Interviewer: The target is nucleoside diphosphate kinase from Staphylococcus aureus: MERTFLMIKPDAVQRNLIGEVISRIERKGLKLVGGKLMQVPMELAETHYGEHQGKPFYNDLISFITSAPVFAMVVEGEDAVNVSRHIIGSTNPSEASPGSIRGDLGLTVGRNIIHGSDSLESAEREINLWFNENEITSYASPRDAWLYE

The starting binder is a nanobody: DVQLVESGGGLVQAGGSLRLSCAASGFTVSSYYMYWGRQAPGKGREWVSGILRRKSSTYYADSVKGRFTISRDNAKNTLYLQMNNLKPEDTALYYCARIVRSGDRYAYWGQGTQVTVSS

The predicted pose of the binder on its target:
């Protein structure tokens, strides 16, 4: 079953939106298989954004993601990468559809609530980078019979 | 107990090659995301290349794509960086690192090995 990486960013954690965001993900039918509230270490931030080194916004990204705790997650479900990005909405919250996480909860592109992996390759890399094997839990859910044929 | 020891640096002419090694002890190298970083004189640290735990997938900074190859030898518990077509801009202290994603430590890295590329 496909997995993706999601991260509730410092703005949303400080706004007490962790529960609301998780609720929306679970109501869609995606399964939470890993999750942790954490202060992002500098080394992890630098590695996560490594492909942006040298760009003007790089230092602001590092500063923001390390400024306060995040809630990192691994979710599982059919087409989880695309489904998660659909629920999240457009990068600019003012252009995100009503009903999406960003459309309902965000105001500006620099404070856009949540990150989701943009491809299967990125999801594999980000899950591997952010989570140890023992932080991911594989389990069966009775609801699967009501979500999938 | 965790230790990373880099070797294989040196002086090399532009266009040349070097292979760096990172001997790991106190942990199994394939169980962690591992990467190479470098620091040039007067510059900040730069992430160079990473390899996924338990997988063969590798990632590279744009500045080294096509010239550098990261690899891992699980039997020797060693990480490698093969560096080809070296340029003066590659001159730096190279270090290998393990990301700590939980607990009371953020990362482990070694003292590094110096690579100097002459014109």
């Amino acid at each position: 079953m496909e997995r993706t990486f999601l991260m509730i960013k410092p703005d949303a954690v400080q706004r007490n939106l962790i529960g609301e965001v998780i609720s929306r993900i679970e109501r869609k039918g995606l399964k939470l298989v890993g999750g942790k509230l954490m202060q992002v270490p500098m080394e992890l931030a630098e590695t996560h954004y490594g492909e942006h080194q040298g760009k003007p916004f790089y230092n602001d990204l590092i500063s923001f993601i390390t400024s306060a705790p995040v809630f990192a997650m691994v979710v599982e479900g059919e087409d989880a990468v695309n489904v998660s990005r659909h629920i999240i909405g457009s990068t600019n919250p003012s252009e995100a559809s009503p009903g999406s996480i960003r459309g309902d909860l965000g105001l500006t592109v620099g404070r856009n609530i949540i990150h989701g992996s943009d491809s299967l390759e990125s999801a594999e890399r980000e899950i591997n980078l952010w989570f140890n094997e023992n932080e991911i839990t594989s389990y069966a859910s009775p609801r699967d019979a009501w979500l999938y044929e | 107990d965790v230790q990373l020891v880099e070797s294989g640096g040196g002086l090399v002419q532009a266009g040349g090659s070097l292979r760096l090694s990172c001997a790991a002890s106190g942990f199994t190298v394939s169980s962690y995301y591992m990467y190479w970083g470098r620091q040039a004189p007067g510059k900040g640290r730069e992430w160079v290349s990473g390899i996924l735990r338990r997988k063969s997938s590798t990632y590279y900074a744009d500045s080294v794509k096509g010239r550098f190859t990261i690899s891992r030898d699980n039997a020797k518990n060693t990480l490698y960086l093969q560096m080809n077509n070296l340029k003066p801009e590659d001159t730096a202290l190279y270090y290998c690192a393990r990301i700590v994603r939980s607990g009371d430590r953020y990362a482990y890295w070694g003292q590094g090995t110096q690579v100097t590329v002459s014109s």

Where do they meet?

Designer: At a largely helical, glutamate-rich site, mainly within target residues 36–53 and 121–135. Numbering runs sequentially along each chain, without an antibody scheme. Every structure here is a computed model, and every binding outcome is predicted rather than measured.

Interviewer: With the start as our working design, how does the binder replacement R101→P stack up?

Designer: R101, in CDR3, lies against target W130, F131 and N132, hydrogen bonding to N132 and the F131 backbone. The candidate is predicted to fall far behind, with no reliable pose. Proline's rigid ring and missing backbone NH may not suit this loop.

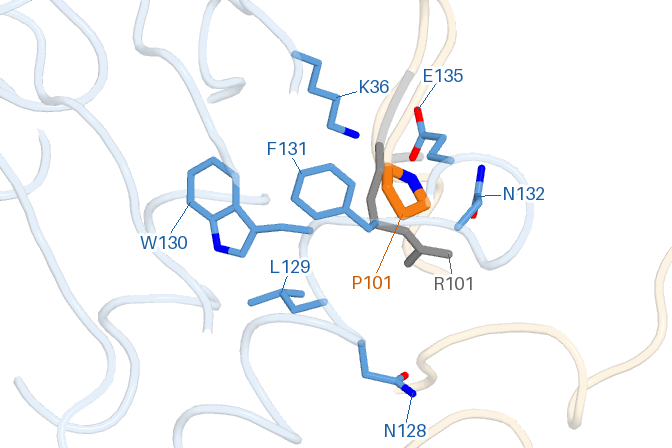
R101→P, with the old side chain gray, the new one orange and target residues, including W130, F131 and N132, blue. In every panel, a dashed line is a polar contact in that particular model; the text counts only contacts that most of the models share.

Interviewer: Does L52→T with R101→V compromise binding?

Designer: Besides changing R101, this replaces CDR2's L52, which rests on target E124, R125 and N128. Yes, predicted binding suffers badly. No convincing complex emerges, and the pair alone cannot tell us which replacement is responsible.

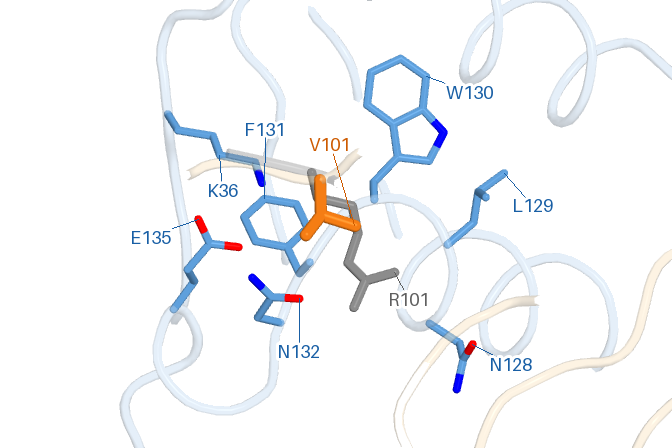
R101→V, with target W130, F131 and N132.

Interviewer: What is the consequence of L52→T alone?

Designer: It changes only the leucine against that target helix. Predicted binding is greatly reduced, with no settled pose, so this replacement could account for the paired result. Threonine may be too polar to cover the carbon stretches of those target side chains.

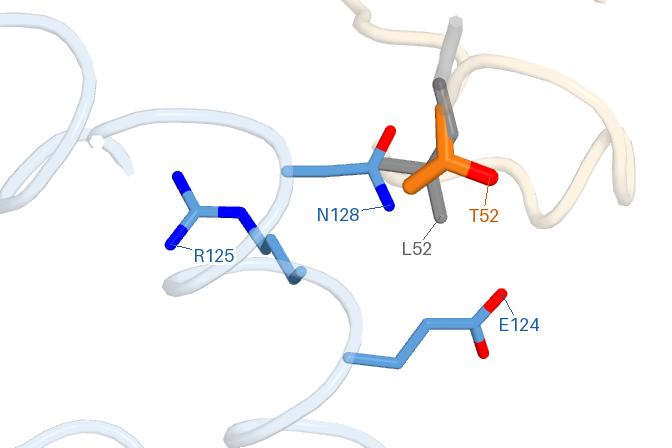
L52→T, with target E124, R125 and N128.

Interviewer: Evaluate R53→N with Y106→M: better, worse or equivalent?

Designer: CDR2's R53 hydrogen bonds to target N128 and the F131 backbone, and touches N132. CDR3's Y106 has no steady contact. The prediction is a far worse binder, with uncertain placement. Losing the arginine's bonds is a plausible cause, though neither replacement is isolated.

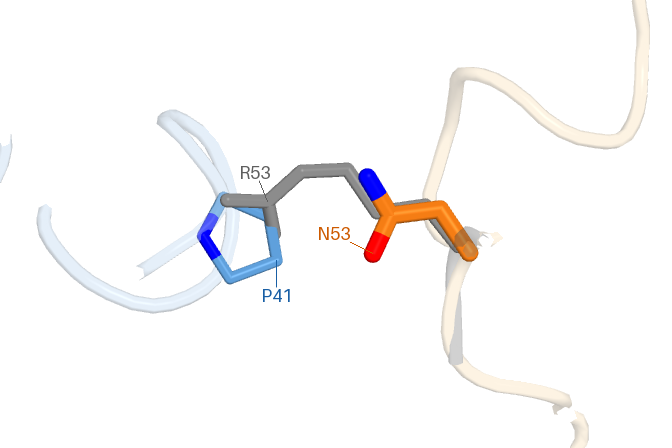
R53→N, with the old binder overlaid on the new pose and target P41 drawn.

Interviewer: Should I expect R53→V to leave binding intact?

Designer: It removes the same arginine from target N128 and F131. Expect a large change for the worse. The pose is unresolved, probably because valine has neither arginine's reach nor its side-chain hydrogen bond donors.

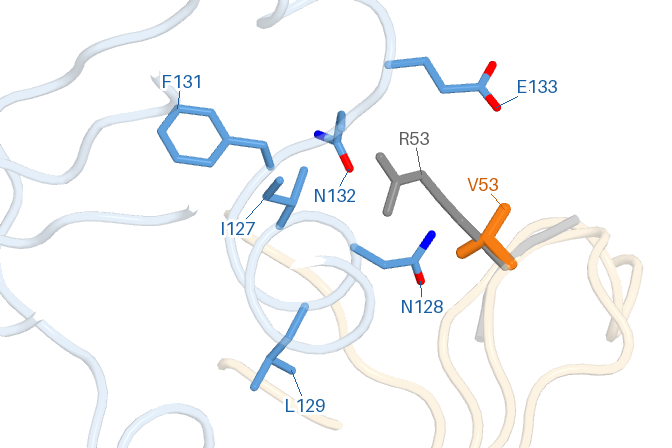
R53→V, with target N128, F131 and N132.

Interviewer: Would L52→E bind better or worse?

Designer: This is again the leucine on target E124, R125 and N128. The candidate is predicted to bind far worse, with no dependable pose. A negative charge beside target E124 is probably unwelcome.

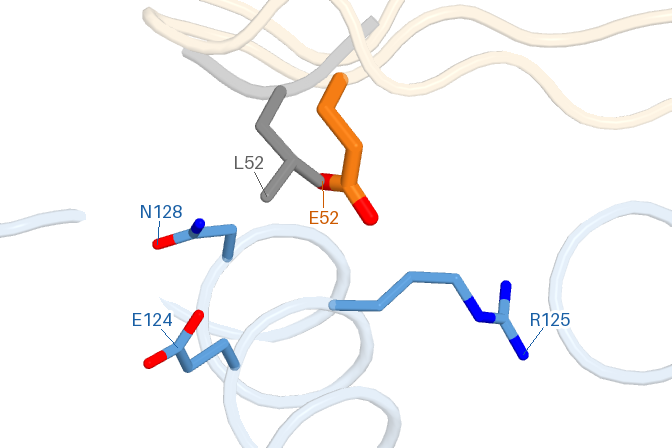
L52→E, with target E124, R125 and N128.

Interviewer: How does L52→V with R101→G compare?

Designer: The leucine covers target E124, R125 and N128, while the arginine meets W130 through N132. The prediction is roughly level, so we keep the start. V52 retains target E124 and N128, and G101's backbone hydrogen bonds to target K36 and L129. Elsewhere, contacts shift, and binder R45 loses its salt bridge to target E43. Valine resembles threonine in shape, suggesting that nonpolar character matters at 52, although glycine could be compensating.

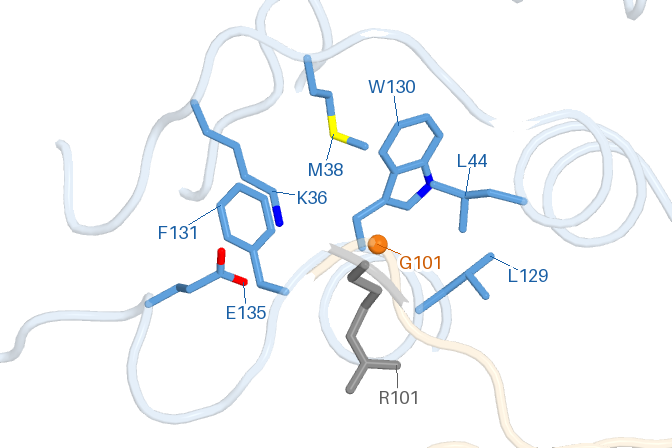
R101→G, with target K36, L129 and W130.

Interviewer: Does Y35→T compromise binding?

Designer: Y35, in CDR1, only grazes target E43 and T47. No, it's a predicted improvement, and it joins the working design. T35 just brushes target T47, so the contacts don't explain the gain.

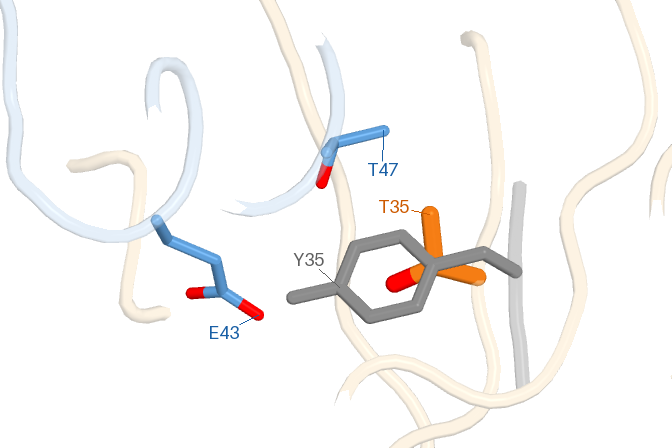
Y35→T, with target E43 and T47.

Interviewer: Summarise the effect of A107→Y.

Designer: CDR3's A107 now makes only glancing contact with target E43. Predicted binding is essentially unaltered, so alanine stays. The tyrosine finds no steady partner. Binder Y108 gains contact with target E43 while binder W47 leaves target T47, among other shifts that may cancel out.

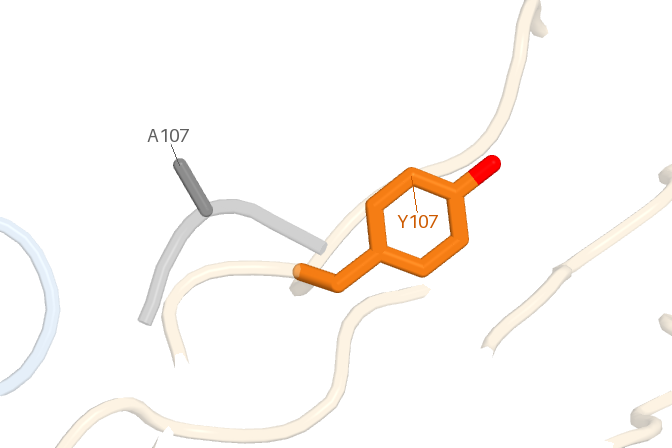
A107→Y, with the old binder overlaid on the new pose and no target residue close enough to draw.

Interviewer: Is R101→N better, worse or equivalent?

Designer: In the working design, R101 rests only against target N132. This is a slightly better binder by prediction, and we carry it forward. N101 hydrogen bonds through its backbone to target K36, also bonds to N132 and the L129 backbone, and touches W130. A compact amide seems to fit these polar groups.

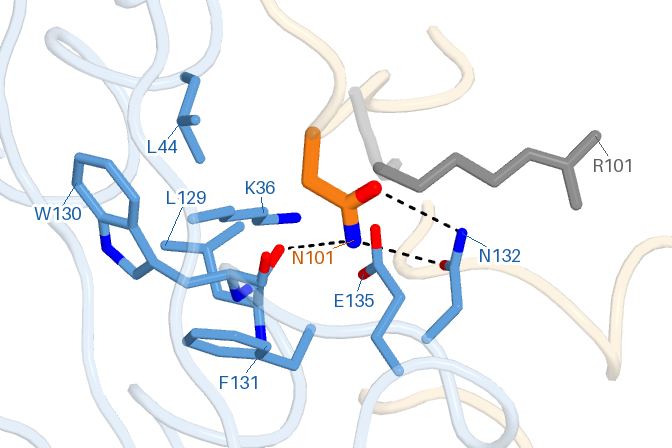
R101→N, with target K36, L129, W130 and N132.

Interviewer: Should I expect R105→F to change binding?

Designer: R105, in CDR3, scarcely reaches target P41. Expect a change much for the worse. No credible pose remains, which that faint contact doesn't explain. Perhaps the positive charge matters near this acidic surface, or phenylalanine reshapes the loop.

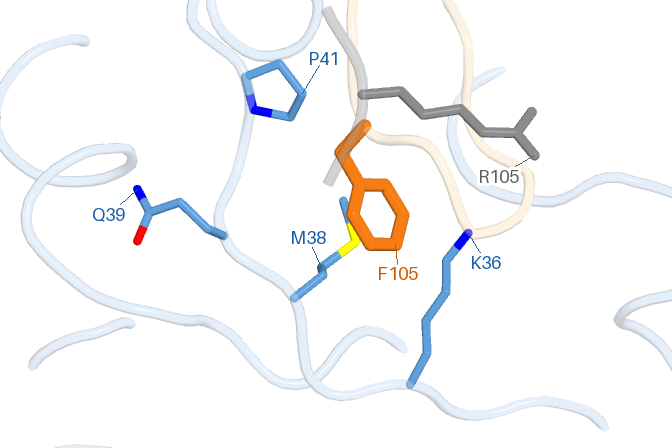
R105→F, with target K36, M38, Q39 and P41.

Interviewer: Would I99→V bind better or worse?

Designer: CDR3's I99 sits against target E43, L44 and L129. Predicted binding is about the same, and isoleucine stays. Valine lets go of target E43 but keeps both leucines, suggesting that the hydrophobic contact is the useful part.

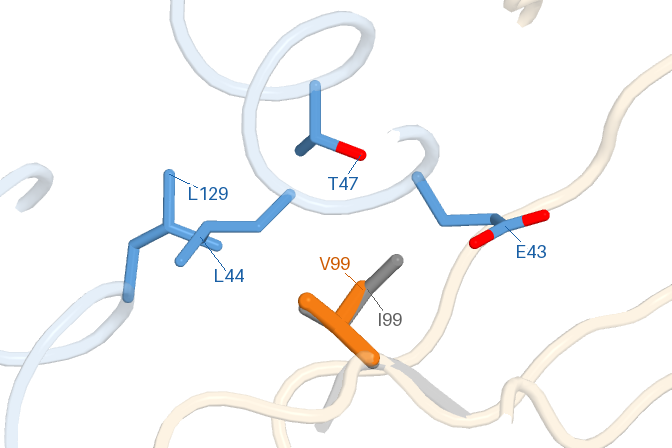
I99→V, with target E43, L44 and L129.

Interviewer: How does N101→L with G103→E stack up?

Designer: N101 bonds to target K36, L129 and N132, while G103, also in CDR3, has no lasting contact. The candidate is predicted to be far behind and cannot be placed reliably. Leucine gives up the amide, while glutamate restricts the backbone and brings negative charge toward an acidic site. Either could be responsible.

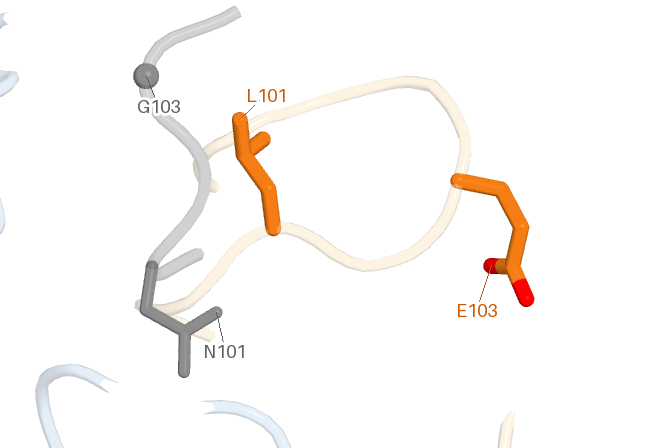
N101→L and G103→E, with the old binder overlaid on the new pose and no target residue close enough to draw.

Interviewer: Does Y59→N with N101→Q compromise binding?

Designer: CDR2's Y59 leans on target E121 and R125, and N101 has the bonds just described. No, predicted binding matches the working design, which we keep. N59 hydrogen bonds to target R125. Q101 bonds to target K36 and the N128 and L129 backbones, and lies along L129 through N132. Both amides seem workable, at least together.

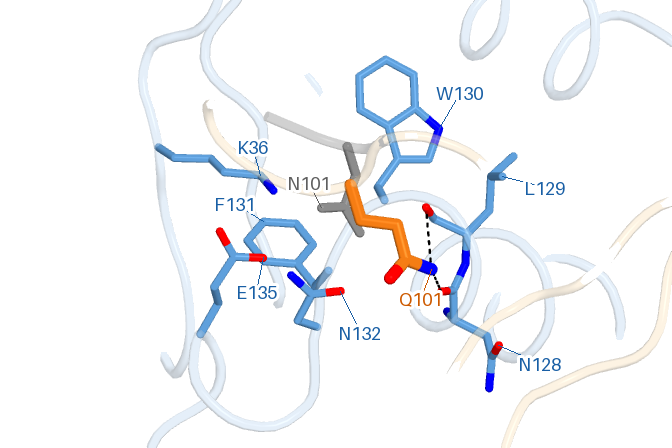
N101→Q, with target K36, N128, L129 and N132.

Interviewer: What is the consequence of R54→H?

Designer: R54, in CDR2, forms a salt bridge with target E133. Predicted binding is sharply reduced. Histidine still touches and hydrogen bonds to that glutamate, but it is mostly neutral, so the lost charge pairing is the likely cause. Binder I99 also loses contact with target L44.

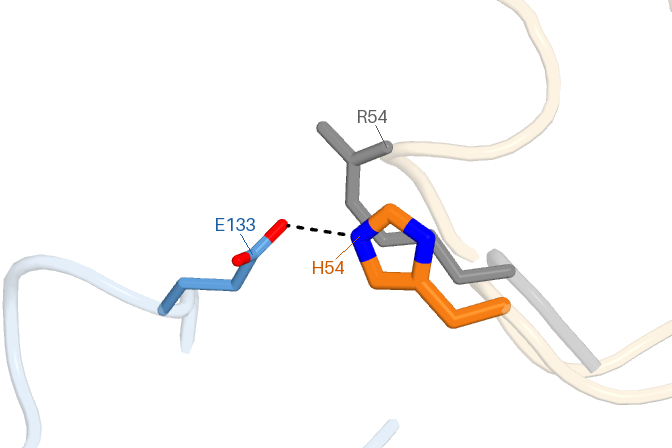
R54→H, with target E133.

Interviewer: Evaluate S102→T.

Designer: S102, in CDR3, has no consistent target partner. The candidate is predicted to be equivalent, so serine stays. Threonine skims target K36, N132 and E135, probably too lightly to matter.

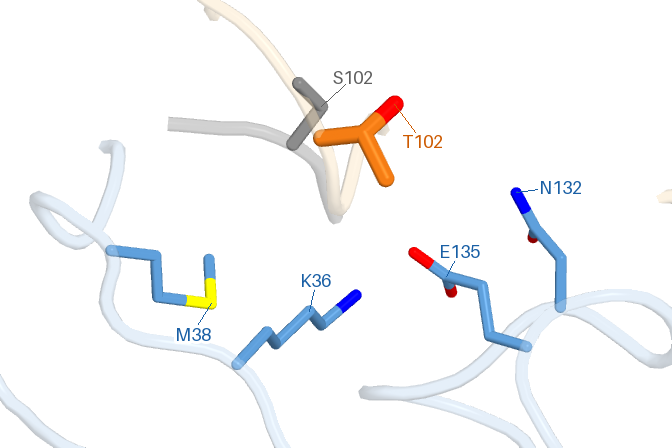
S102→T, with target K36, N132 and E135.

Interviewer: Should I expect T35→Y with A107→S to leave binding intact or change it?

Designer: T35 brushes target T47, and A107 currently rests on target E43. Expect a change for the better, and both replacements are kept. The restored Y35 grazes target E43 and T47, S107 hydrogen bonds to target E43, and binder R53 gains a bond to target N128. Serine's hydroxyl suits a carboxylate and may explain the gain, especially as threonine was favored at 35 earlier, but no candidate isolates it.

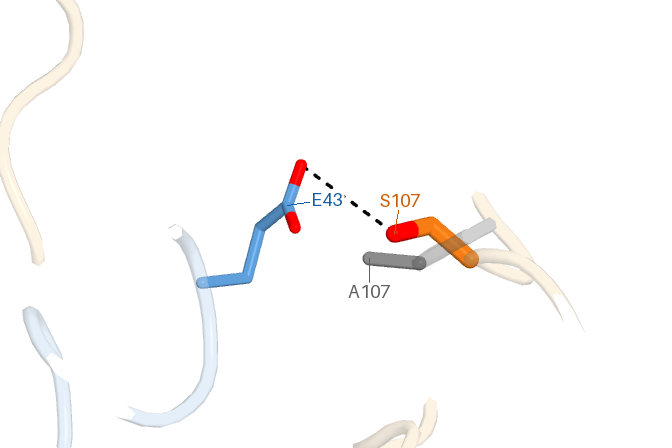
A107→S, with target E43.

Interviewer: Which design comes out best overall?

Designer: That one, whose net replacements are R101→N and A107→S: DVQLVESGGGLVQAGGSLRLSCAASGFTVSSYYMYWGRQAPGKGREWVSGILRRKSSTYYADSVKGRFTISRDNAKNTLYLQMNNLKPEDTALYYCARIVNSGDRYSYWGQGTQVTVSS

It is predicted to bind far better than the start, with a confidently modelled interface.

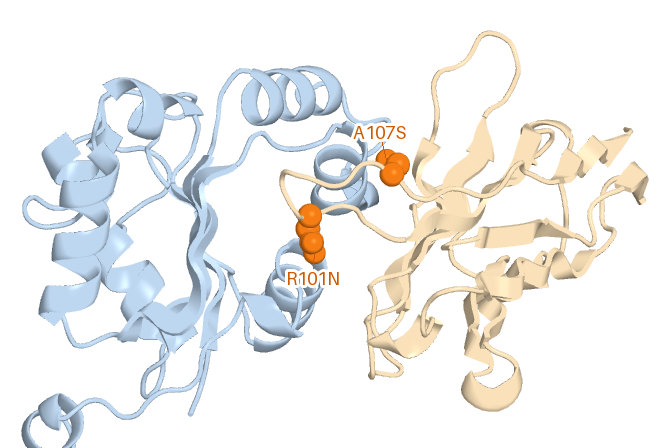
The final complex, with the target pale blue, the binder pale orange and the side chains that differ from the start as orange spheres.

Interviewer: What does this target want from a binder?

Designer: In CDR2, the predictions favor a nonpolar side chain at 52 against target E124 and N128, arginine at 53 to bond with target N128 and F131, and arginine at 54 to pair with target E133.

In CDR3, they favor an aliphatic residue at 99 on target L44 and L129, and narrowly prefer asparagine at 101, with glycine and glutamine tolerated in paired replacements. Serine at 107, alongside Y35, offers a hydrogen bond to target E43. Binder Y33, R45, W47, K55 and W109 also make contacts but are never varied.

The predictions argue against threonine or glutamate at 52, proline at 101, and leucine at 101 combined with glutamate at 103. They also discourage giving up the arginines at 53, 54 and 105, even though R105 hardly meets the target.